Mutating a minibinder against a DUF4180 domain

The target was a DUF4180 domain-containing protein from Bacteroidota.

Target sequence: MKIEAHNINDTNIAEVISEANVINKVEDGIDLLGNLYYQGFDRIIIYEKNITPVFFDLKTGIAGEILQKFSNYRVQLAIVGDFSKYNSKSLNNFIY

Starting binder: QKILIISLDEEDEEYEIEEEDEDEDGEKITISAKVFKENGIVIILITVKIGKKKKYFLLFGNPDEELDFFLPFKDEDGEIIVKIEAKLKKKKKQ

Here is the predicted structure of the unmutated complex.
């Protein structure tokens, strides 16, 4: 796993570059957040290909638990990728 | 550098915004955002289209704070920086 740092204006952005999954479970997301927060990053970019597909199934609660911690630390998260593969509209609408 | 400003309304559970612009070479740039809330968490799906290429971003943030994110859009032709500013506005403060 490689962290590519971007300092643009007032923001410190950590772009996570990996060949393997970075987030497979809630603890992985929380550990990543804590590590990068300690290093002074307040923006984190992760690629969708590096995140377990169940994260995007919101009923699992994985995303909610991780994002609650991001909110608590006031760290903003951006996920980059192609989200169309998650059964069409469920992710984009968050419909139950 | 392109800037998209999103005003989020607390009463709306979901809305879409689309902005069009051009890069320095005249290539059309389309930035659209779909905004929704999940358990008090604001989620913004950003679609950036440059020509026929598309990239998608999910932004997560606190609805009480301004979201300010610089997204590096890197492809085989180079890199551009997309700045996203999202300001949460209450429709009326009573």
């Amino acid at each position: 796993m490689k962290i590519e740092a971007h300092n643009i204006n007032d923001t410190n952005i950590a772009e996570v570059i990996s060949e393997a999954n970075v987030i497979n479970k809630v603890e992985d997301g929380i550990d990543l957040l804590g590590n990068l927060y300690y290093q002074g990053f307040d923006r984190i970019i992760i690629y969708e290909k590096n995140i377990t597909p169940v994260f995007f199934d919101l009923k699992t609660g994985i995303a909610g638990e991780i994002l609650q911690k991001f909110s608590n630390y006031r760290v903003q998260l951006a996920i980059v990728g192609d989200f169309s593969k998650y059964n069409s509209k469920s992710l984009n609408n968050f419909i139950y | 550098q392109k800037i998209l400003i999103i005003s989020l309304d607390e009463e709306d559970e979901e809305y879409e915004i689309e902005e069009e612009d051009e890069d320095e070479d005249g290539e059309k740039i389309t930035i659209s955002a779909k905004v929704f809330k999940e358990n008090g968490i604001v989620i913004i799906l950003i679609t950036v289209k440059i020509g026929k290429k598309k990239k998608y971003f999910l932004l997560f943030g606190n609805p009480d704070e301004e979201l300010d994110f610089f997204l590096p859009f890197k492809d085989e032709d180079g890199e551009i920086i997309v700045k996203i500013e999202a300001k949460l506005k209450k429709k009326k403060k009573q």

Nothing was measured in a lab; every structure and outcome here is a computer prediction.

Step 1. The starting binder, the first reference, received I43V and D68S. I43 had no steady contact, while D68's backbone hydrogen-bonded to target R43 and Q76. The variant showed essentially unchanged predicted binding and was not kept. S68 made the same bonds, which need no particular side chain.

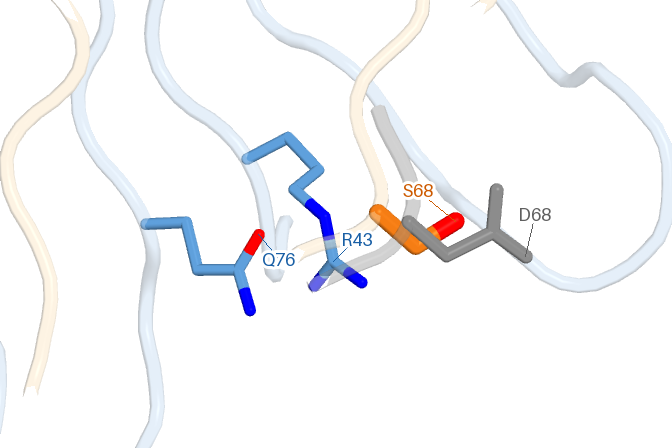
D68S near target R43 and Q76, with the old side chain gray, the new one orange and target residues blue. Dashes in these pictures mark polar contacts in a single prediction; the text counts only contacts that most of the models share.

Step 2. E66K changed a loop residue whose backbone bonded to target Q76, and F70L replaced a ring against target I8 and N9. Following these mutations, predicted binding was about the same, so the reference stayed. The backbone bond survived and L70 still reached I8, which apparently sufficed.

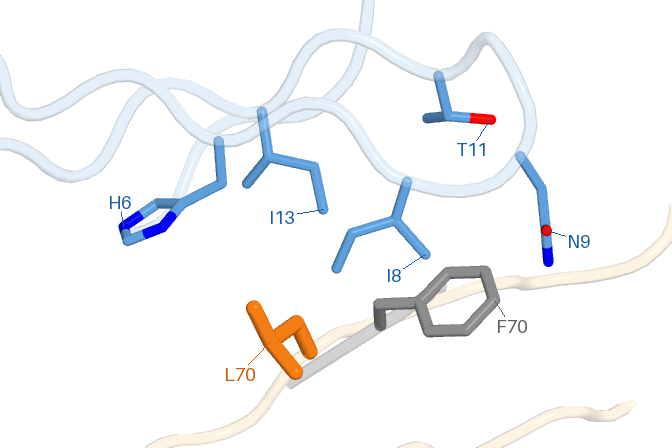
F70L with target H6, I8, N9, T11 and I13.

Step 3. F36Y, L59Y and L67Y altered strand residues touching target F94, A78 and Q76, respectively. The predicted consequence was weakened binding, and the variant was dropped. Y36 and Y67 kept their partners, but Y59 left A78, and binder D68 lost its bond to Q76. Tyrosine may fit poorly at 59, though no mutation was isolated.

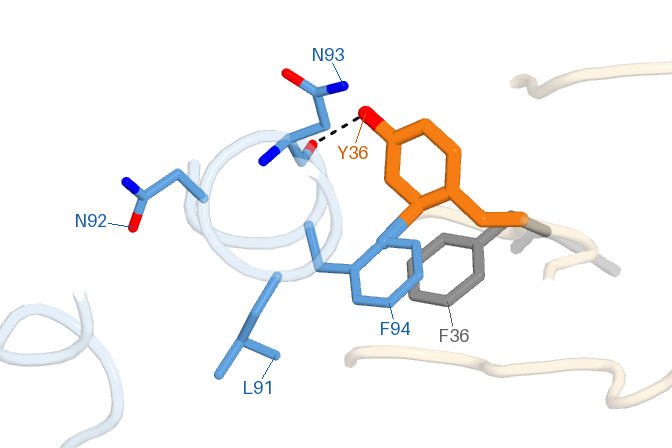
F36Y with target L91, N92, N93 and F94.

Step 4. N62L, D68K and F69A came together. N62 had hydrogen-bonded to target S71, D68 made its backbone bonds, and F69 lay against target R43, I45, Q76, L77 and A78. Predicted affinity fell, and the reference stayed. L62 touched target Q68 and S71 and K68 kept the bonds, but A69 held nothing steadily. Losing that broad hydrophobic contact was the likeliest cost.

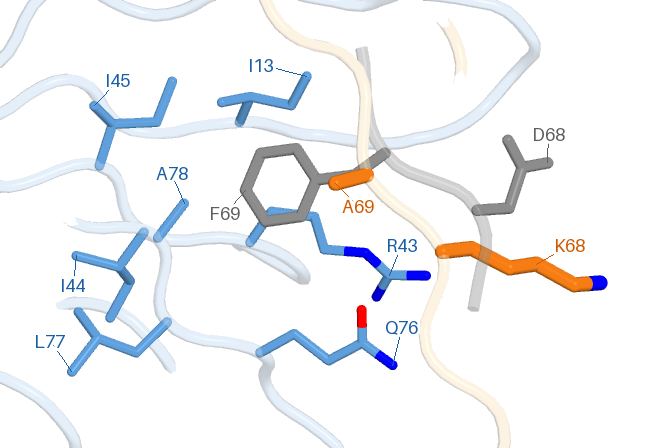
F69A and D68K with target I13, R43, I45 and Q76 to A78.

Step 5. E65F changed a loop residue without steady contacts, and L71R one that grazed target A78. The pair was predicted to be strongly unfavorable for binding and was discarded. The complex could not be modelled reliably, so contacts offered no explanation.

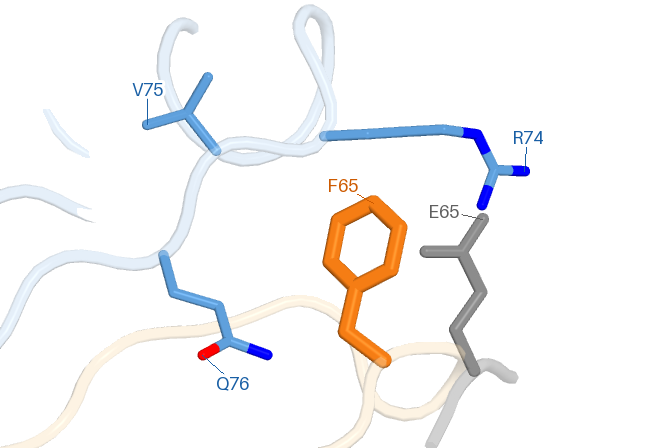
E65F with target R74, V75 and Q76.

Step 6. Y56S and L71A shortened two strand residues. Y56 had touched target F83 and bonded backbone to backbone with target G81; L71 only brushed A78. The variant showed similar predicted binding and was not kept. S56 retained both interactions and A71 made none, suggesting that neither large side chain was essential.

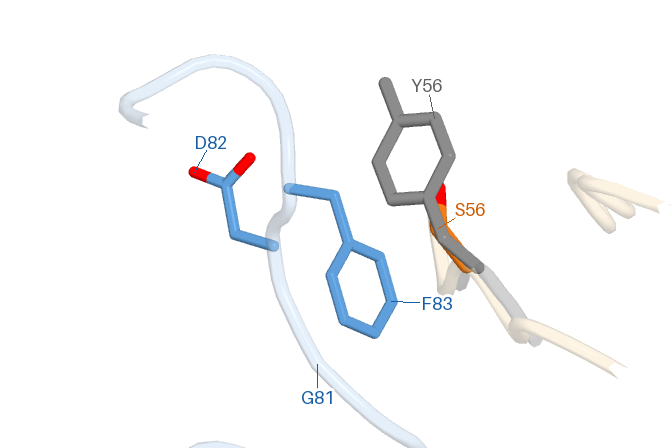
Y56S with target G81, D82 and F83.

Step 7. S32K changed a strand residue with no steady partner, and F60L replaced a ring against target L67 and I79. Following these mutations, predicted binding was enhanced, and this became the reference. K32 reached target F94, L60 settled against target F55 and L67, and binder L45 and Y56 gained target L91 and I95. The smaller leucine may have let the sheet sit closer, though lysine could share the credit.

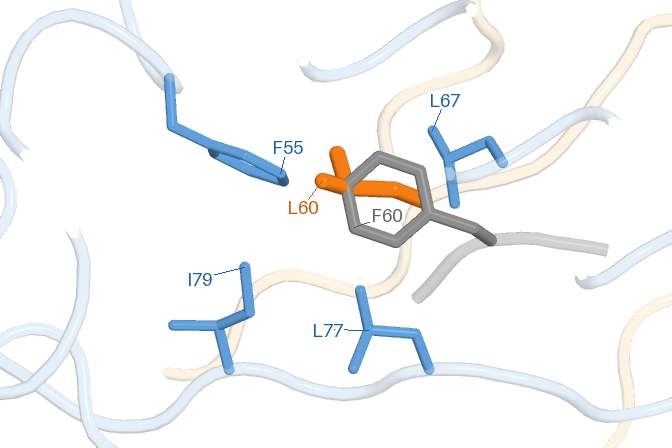
F60L with target F55, L67, L77 and I79.

Step 8. I41R and L59N replaced hydrophobic residues, I41 against target A63, G64 and L67, and L59 against target A78. The predicted consequence was greatly weakened binding, so neither was kept. R41 touched only G64, N59 scarcely reached the target, and binder L45 lost target L91. Polar groups probably suited these nonpolar surfaces poorly.

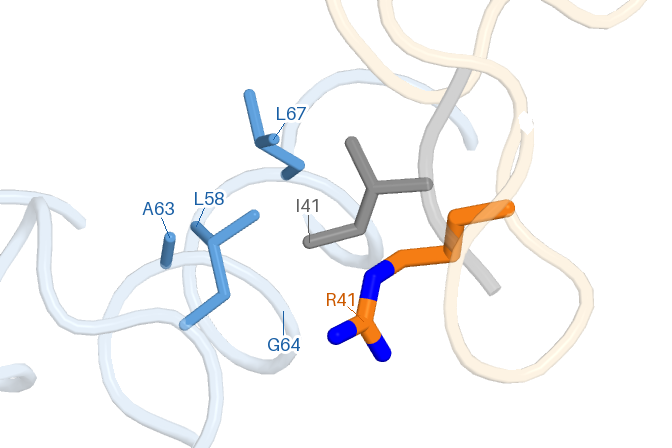
I41R with target L58, A63, G64 and L67.

Step 9. The mutations were N39E, F69M and I80V. N39 had touched target L58 and K59, F69 covered its patch around target L77, and I80 had no steady contact. Predicted affinity held roughly steady, as did the reference. E39 kept both partners and M69 all but target I45, so a long hydrophobic chain apparently could replace the ring.

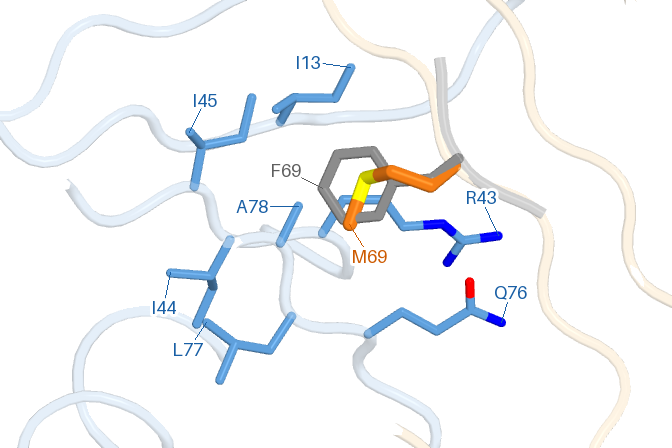
F69M with target I13, R43, I45 and Q76 to A78.

Step 10. E38R, L60A and E65F came next. E38 had touched target L58 and hydrogen-bonded to S88, L60 lay against target F55 and L67, and E65 grazed target S71. The set was strongly unfavorable for predicted binding and was dropped. The binder shifted: R38 bonded to target I95's backbone, A60 lost F55, and F65 met target R74. Alanine may have underfilled the site, but E65F had also featured in step 5.

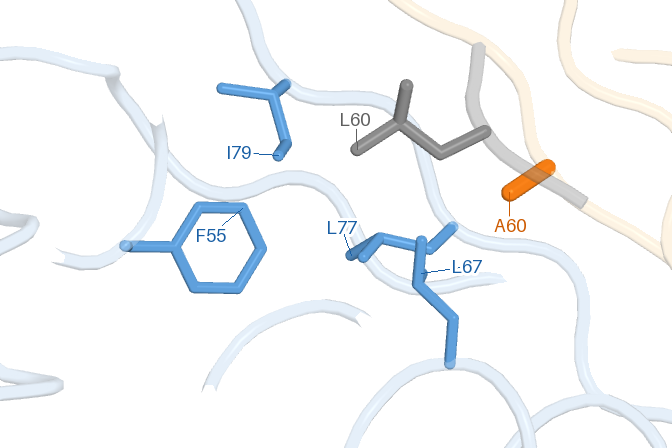
L60A with target F55, L67, L77 and I79.

Step 11. F36M and L45F changed strand residues facing a target helix, F36 at S90 and L91, and L45 at L91, F94 and I95. The variant showed little change in predicted binding and was set aside. Both new side chains gathered on target F94, suggesting that this patch accepted several hydrophobic arrangements.

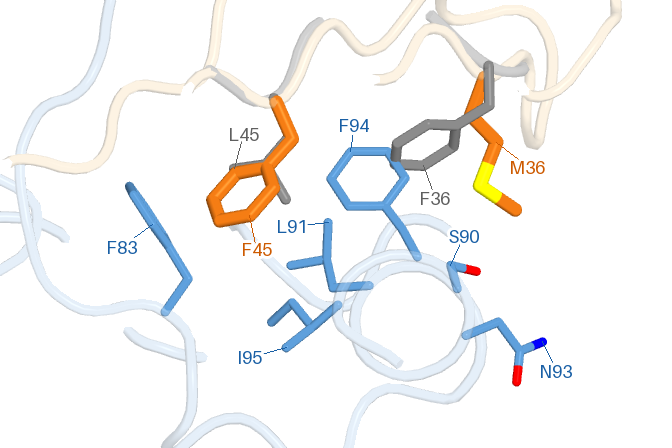
L45F and F36M with target F83, S90, L91 and N93 to I95.

Step 12. K32L changed a residue on target F94, and N39G removed a loop side chain beside target L58 and K59. Following this, predicted binding was essentially unaltered, and the reference stayed. L32 still touched F94, while G39 lost both partners. Neither the charge at 32 nor the contacts at 39 seemed important.

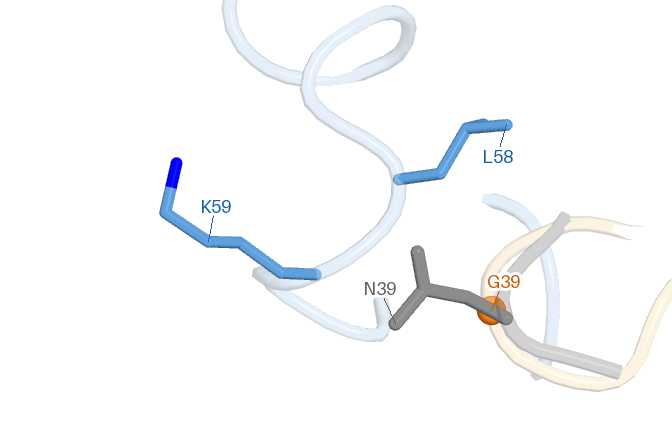
N39G with target L58 and K59.

Step 13. L67T and F70E made two strand residues polar. L67 had touched target Q76, and F70 target I8, N9 and T11. The predicted consequence was roughly preserved binding, and neither was kept. T67 only grazed Q76, but E70 retained I8 and hydrogen-bonded to N9, while binder K74 formed a salt bridge with target E4. These polar gains may have offset lost packing.

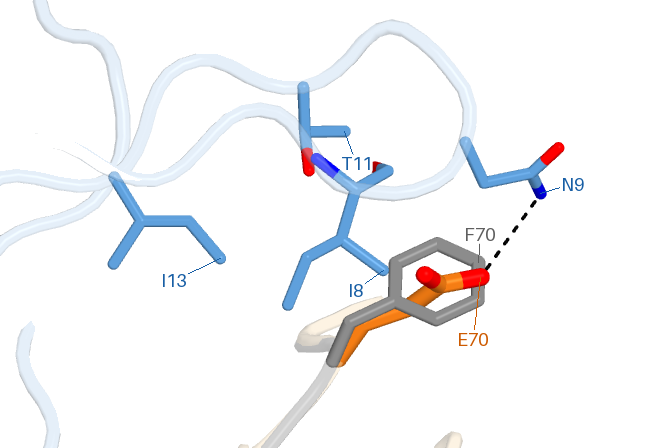
F70E with target I8, N9, T11 and I13.

Step 14. F36L, F57V and L59F changed residues touching target S90 and L91, V80, and A78, respectively. Predicted affinity held about level, and the reference stayed. L36 moved to target F94, while V57 and F59 kept their partners. Since phenylalanine was tolerated at 59, any trouble with tyrosine or asparagine there probably came from polarity rather than size.

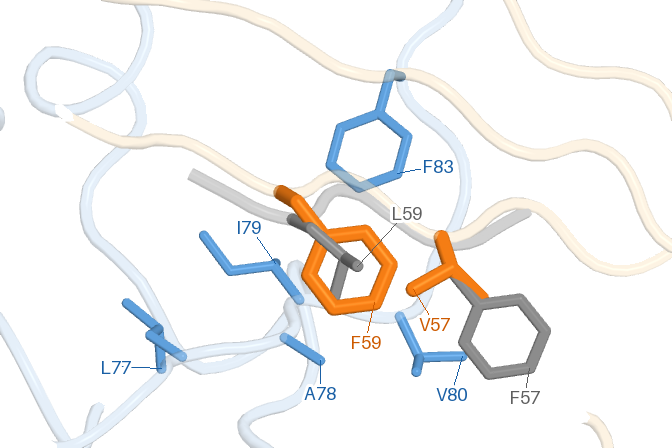
F57V and L59F with target L77 to V80 and F83.

Step 15. I41L, N62P and P72I were combined. I41 had touched target A63, G64 and L67, N62 bonded to that L67's backbone, and P72 brushed target I8 and I45. The set was favorable for predicted binding and became the reference. L41 kept G64 and L67, P62 met target S71, and I72 packed against target H6, I8 and I45. Binder K74 gained salt bridges to target E4 and E15. Isoleucine suits strands and offers more hydrophobic surface than proline, a plausible but unisolated cause.

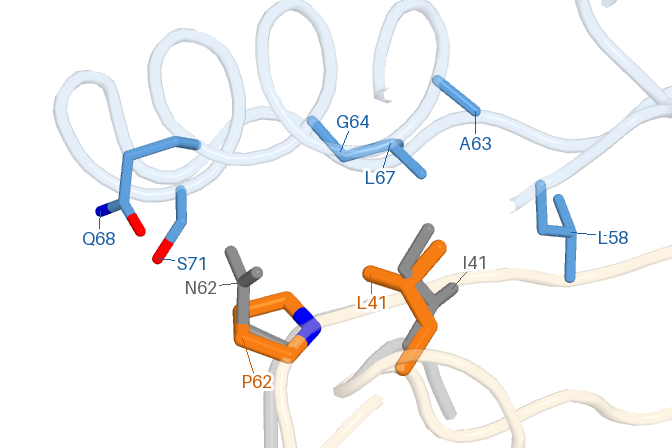
I41L and N62P with target L58, A63, G64, L67, Q68 and S71.

Step 16. The mutations were E16L, F36Y and N39M. E16 had no steady partner, F36 touched target F94, and N39 target L58 and K59. The variant showed comparable predicted binding and was not kept. L16 found no partner, Y36 moved to target S90, and M39 kept both contacts. This hinted that F36Y had not caused the loss in step 3.

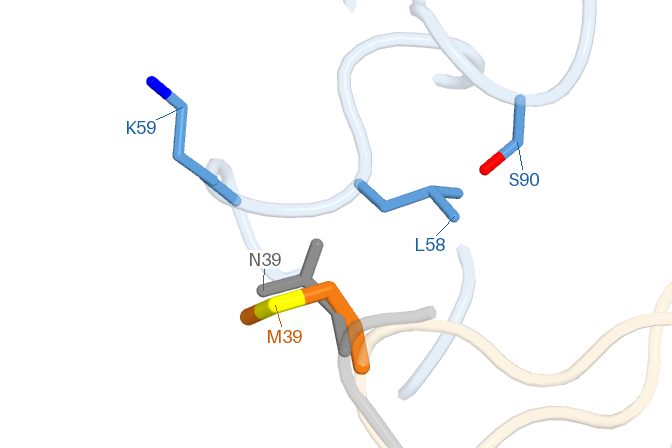
N39M with target L58, K59 and S90.

Step 17. E65I replaced a residue now hydrogen-bonded to target S71, and F70V shortened one against target I8, T11 and I13. Following these mutations, predicted binding was sharply reduced, and the reference stayed. I65 made no steady contact, and V70 lost T11. Position 70 had tolerated leucine and glutamate, whereas every hydrophobic replacement of E65 accompanied a large drop, so suspicion fell on 65.

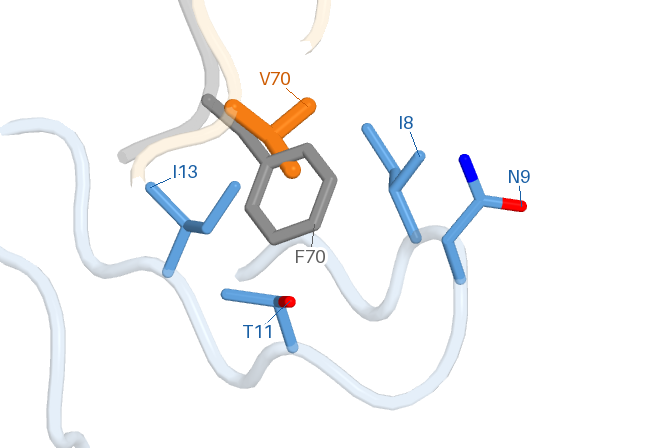
F70V with target I8, N9, T11 and I13.

Step 18. F69M and F70Y changed neighboring rings, F69 on the patch around target L77 and F70 on target I8, T11 and I13. The predicted consequence was strengthened binding, and this became the reference. M69 lost only target I45, Y70 kept all three partners, and binder K32 regained target F94. F69M had been in a neutral set in step 9, so tyrosine's hydroxyl may have helped beside this partly polar surface, but the contacts did not clearly explain the gain.

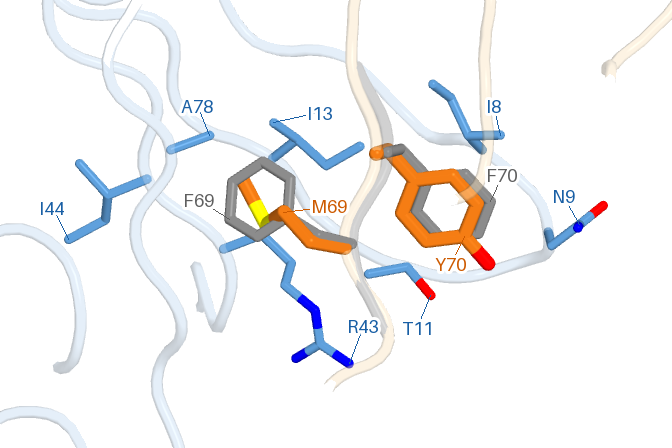
F69M and F70Y with target I8, N9, T11, I13, R43, I44 and A78.

The step 18 design was the best overall, with a confidently modelled interface and far better predicted binding than the start. It carried S32K, I41L, F60L, N62P, F69M, F70Y and P72I.

Final binder: QKILIISLDEEDEEYEIEEEDEDEDGEKITIKAKVFKENGLVIILITVKIGKKKKYFLLLGPPDEELDMYLIFKDEDGEIIVKIEAKLKKKKKQ

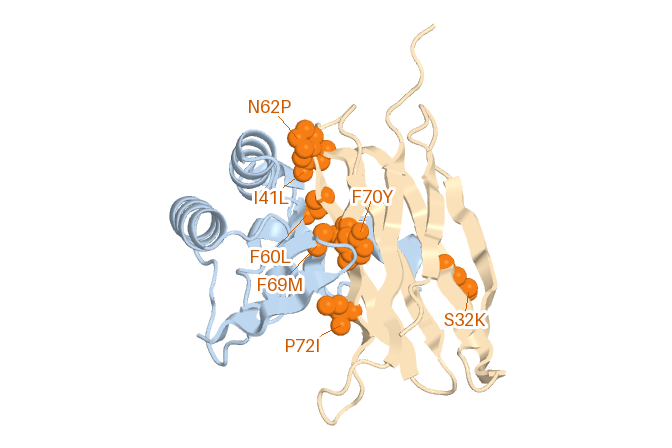
The final complex, with the target pale blue, the binder pale orange and mutated side chains as orange spheres.

The predictions favored a binder strand paired with target I79 and G81 through the backbones of positions 58 and 56, supported by hydrophobic side chains. They favored leucine at 41 and 60 against target L67, a nonpolar residue at 59 on target A78, and one at 45 near target F94. On the next binder strand, they favored methionine or phenylalanine at 69, tyrosine at 70 and isoleucine at 72, covering target L77, I8 and I45, with K74 near target E4 and E15. Positions 36, 39 and 68 appeared permissive.

The changes to avoid, each seen only alongside other mutations, were arginine at 38, 41 or 71, polar groups at 59, alanine at 60 or 69, and hydrophobic replacements for E65.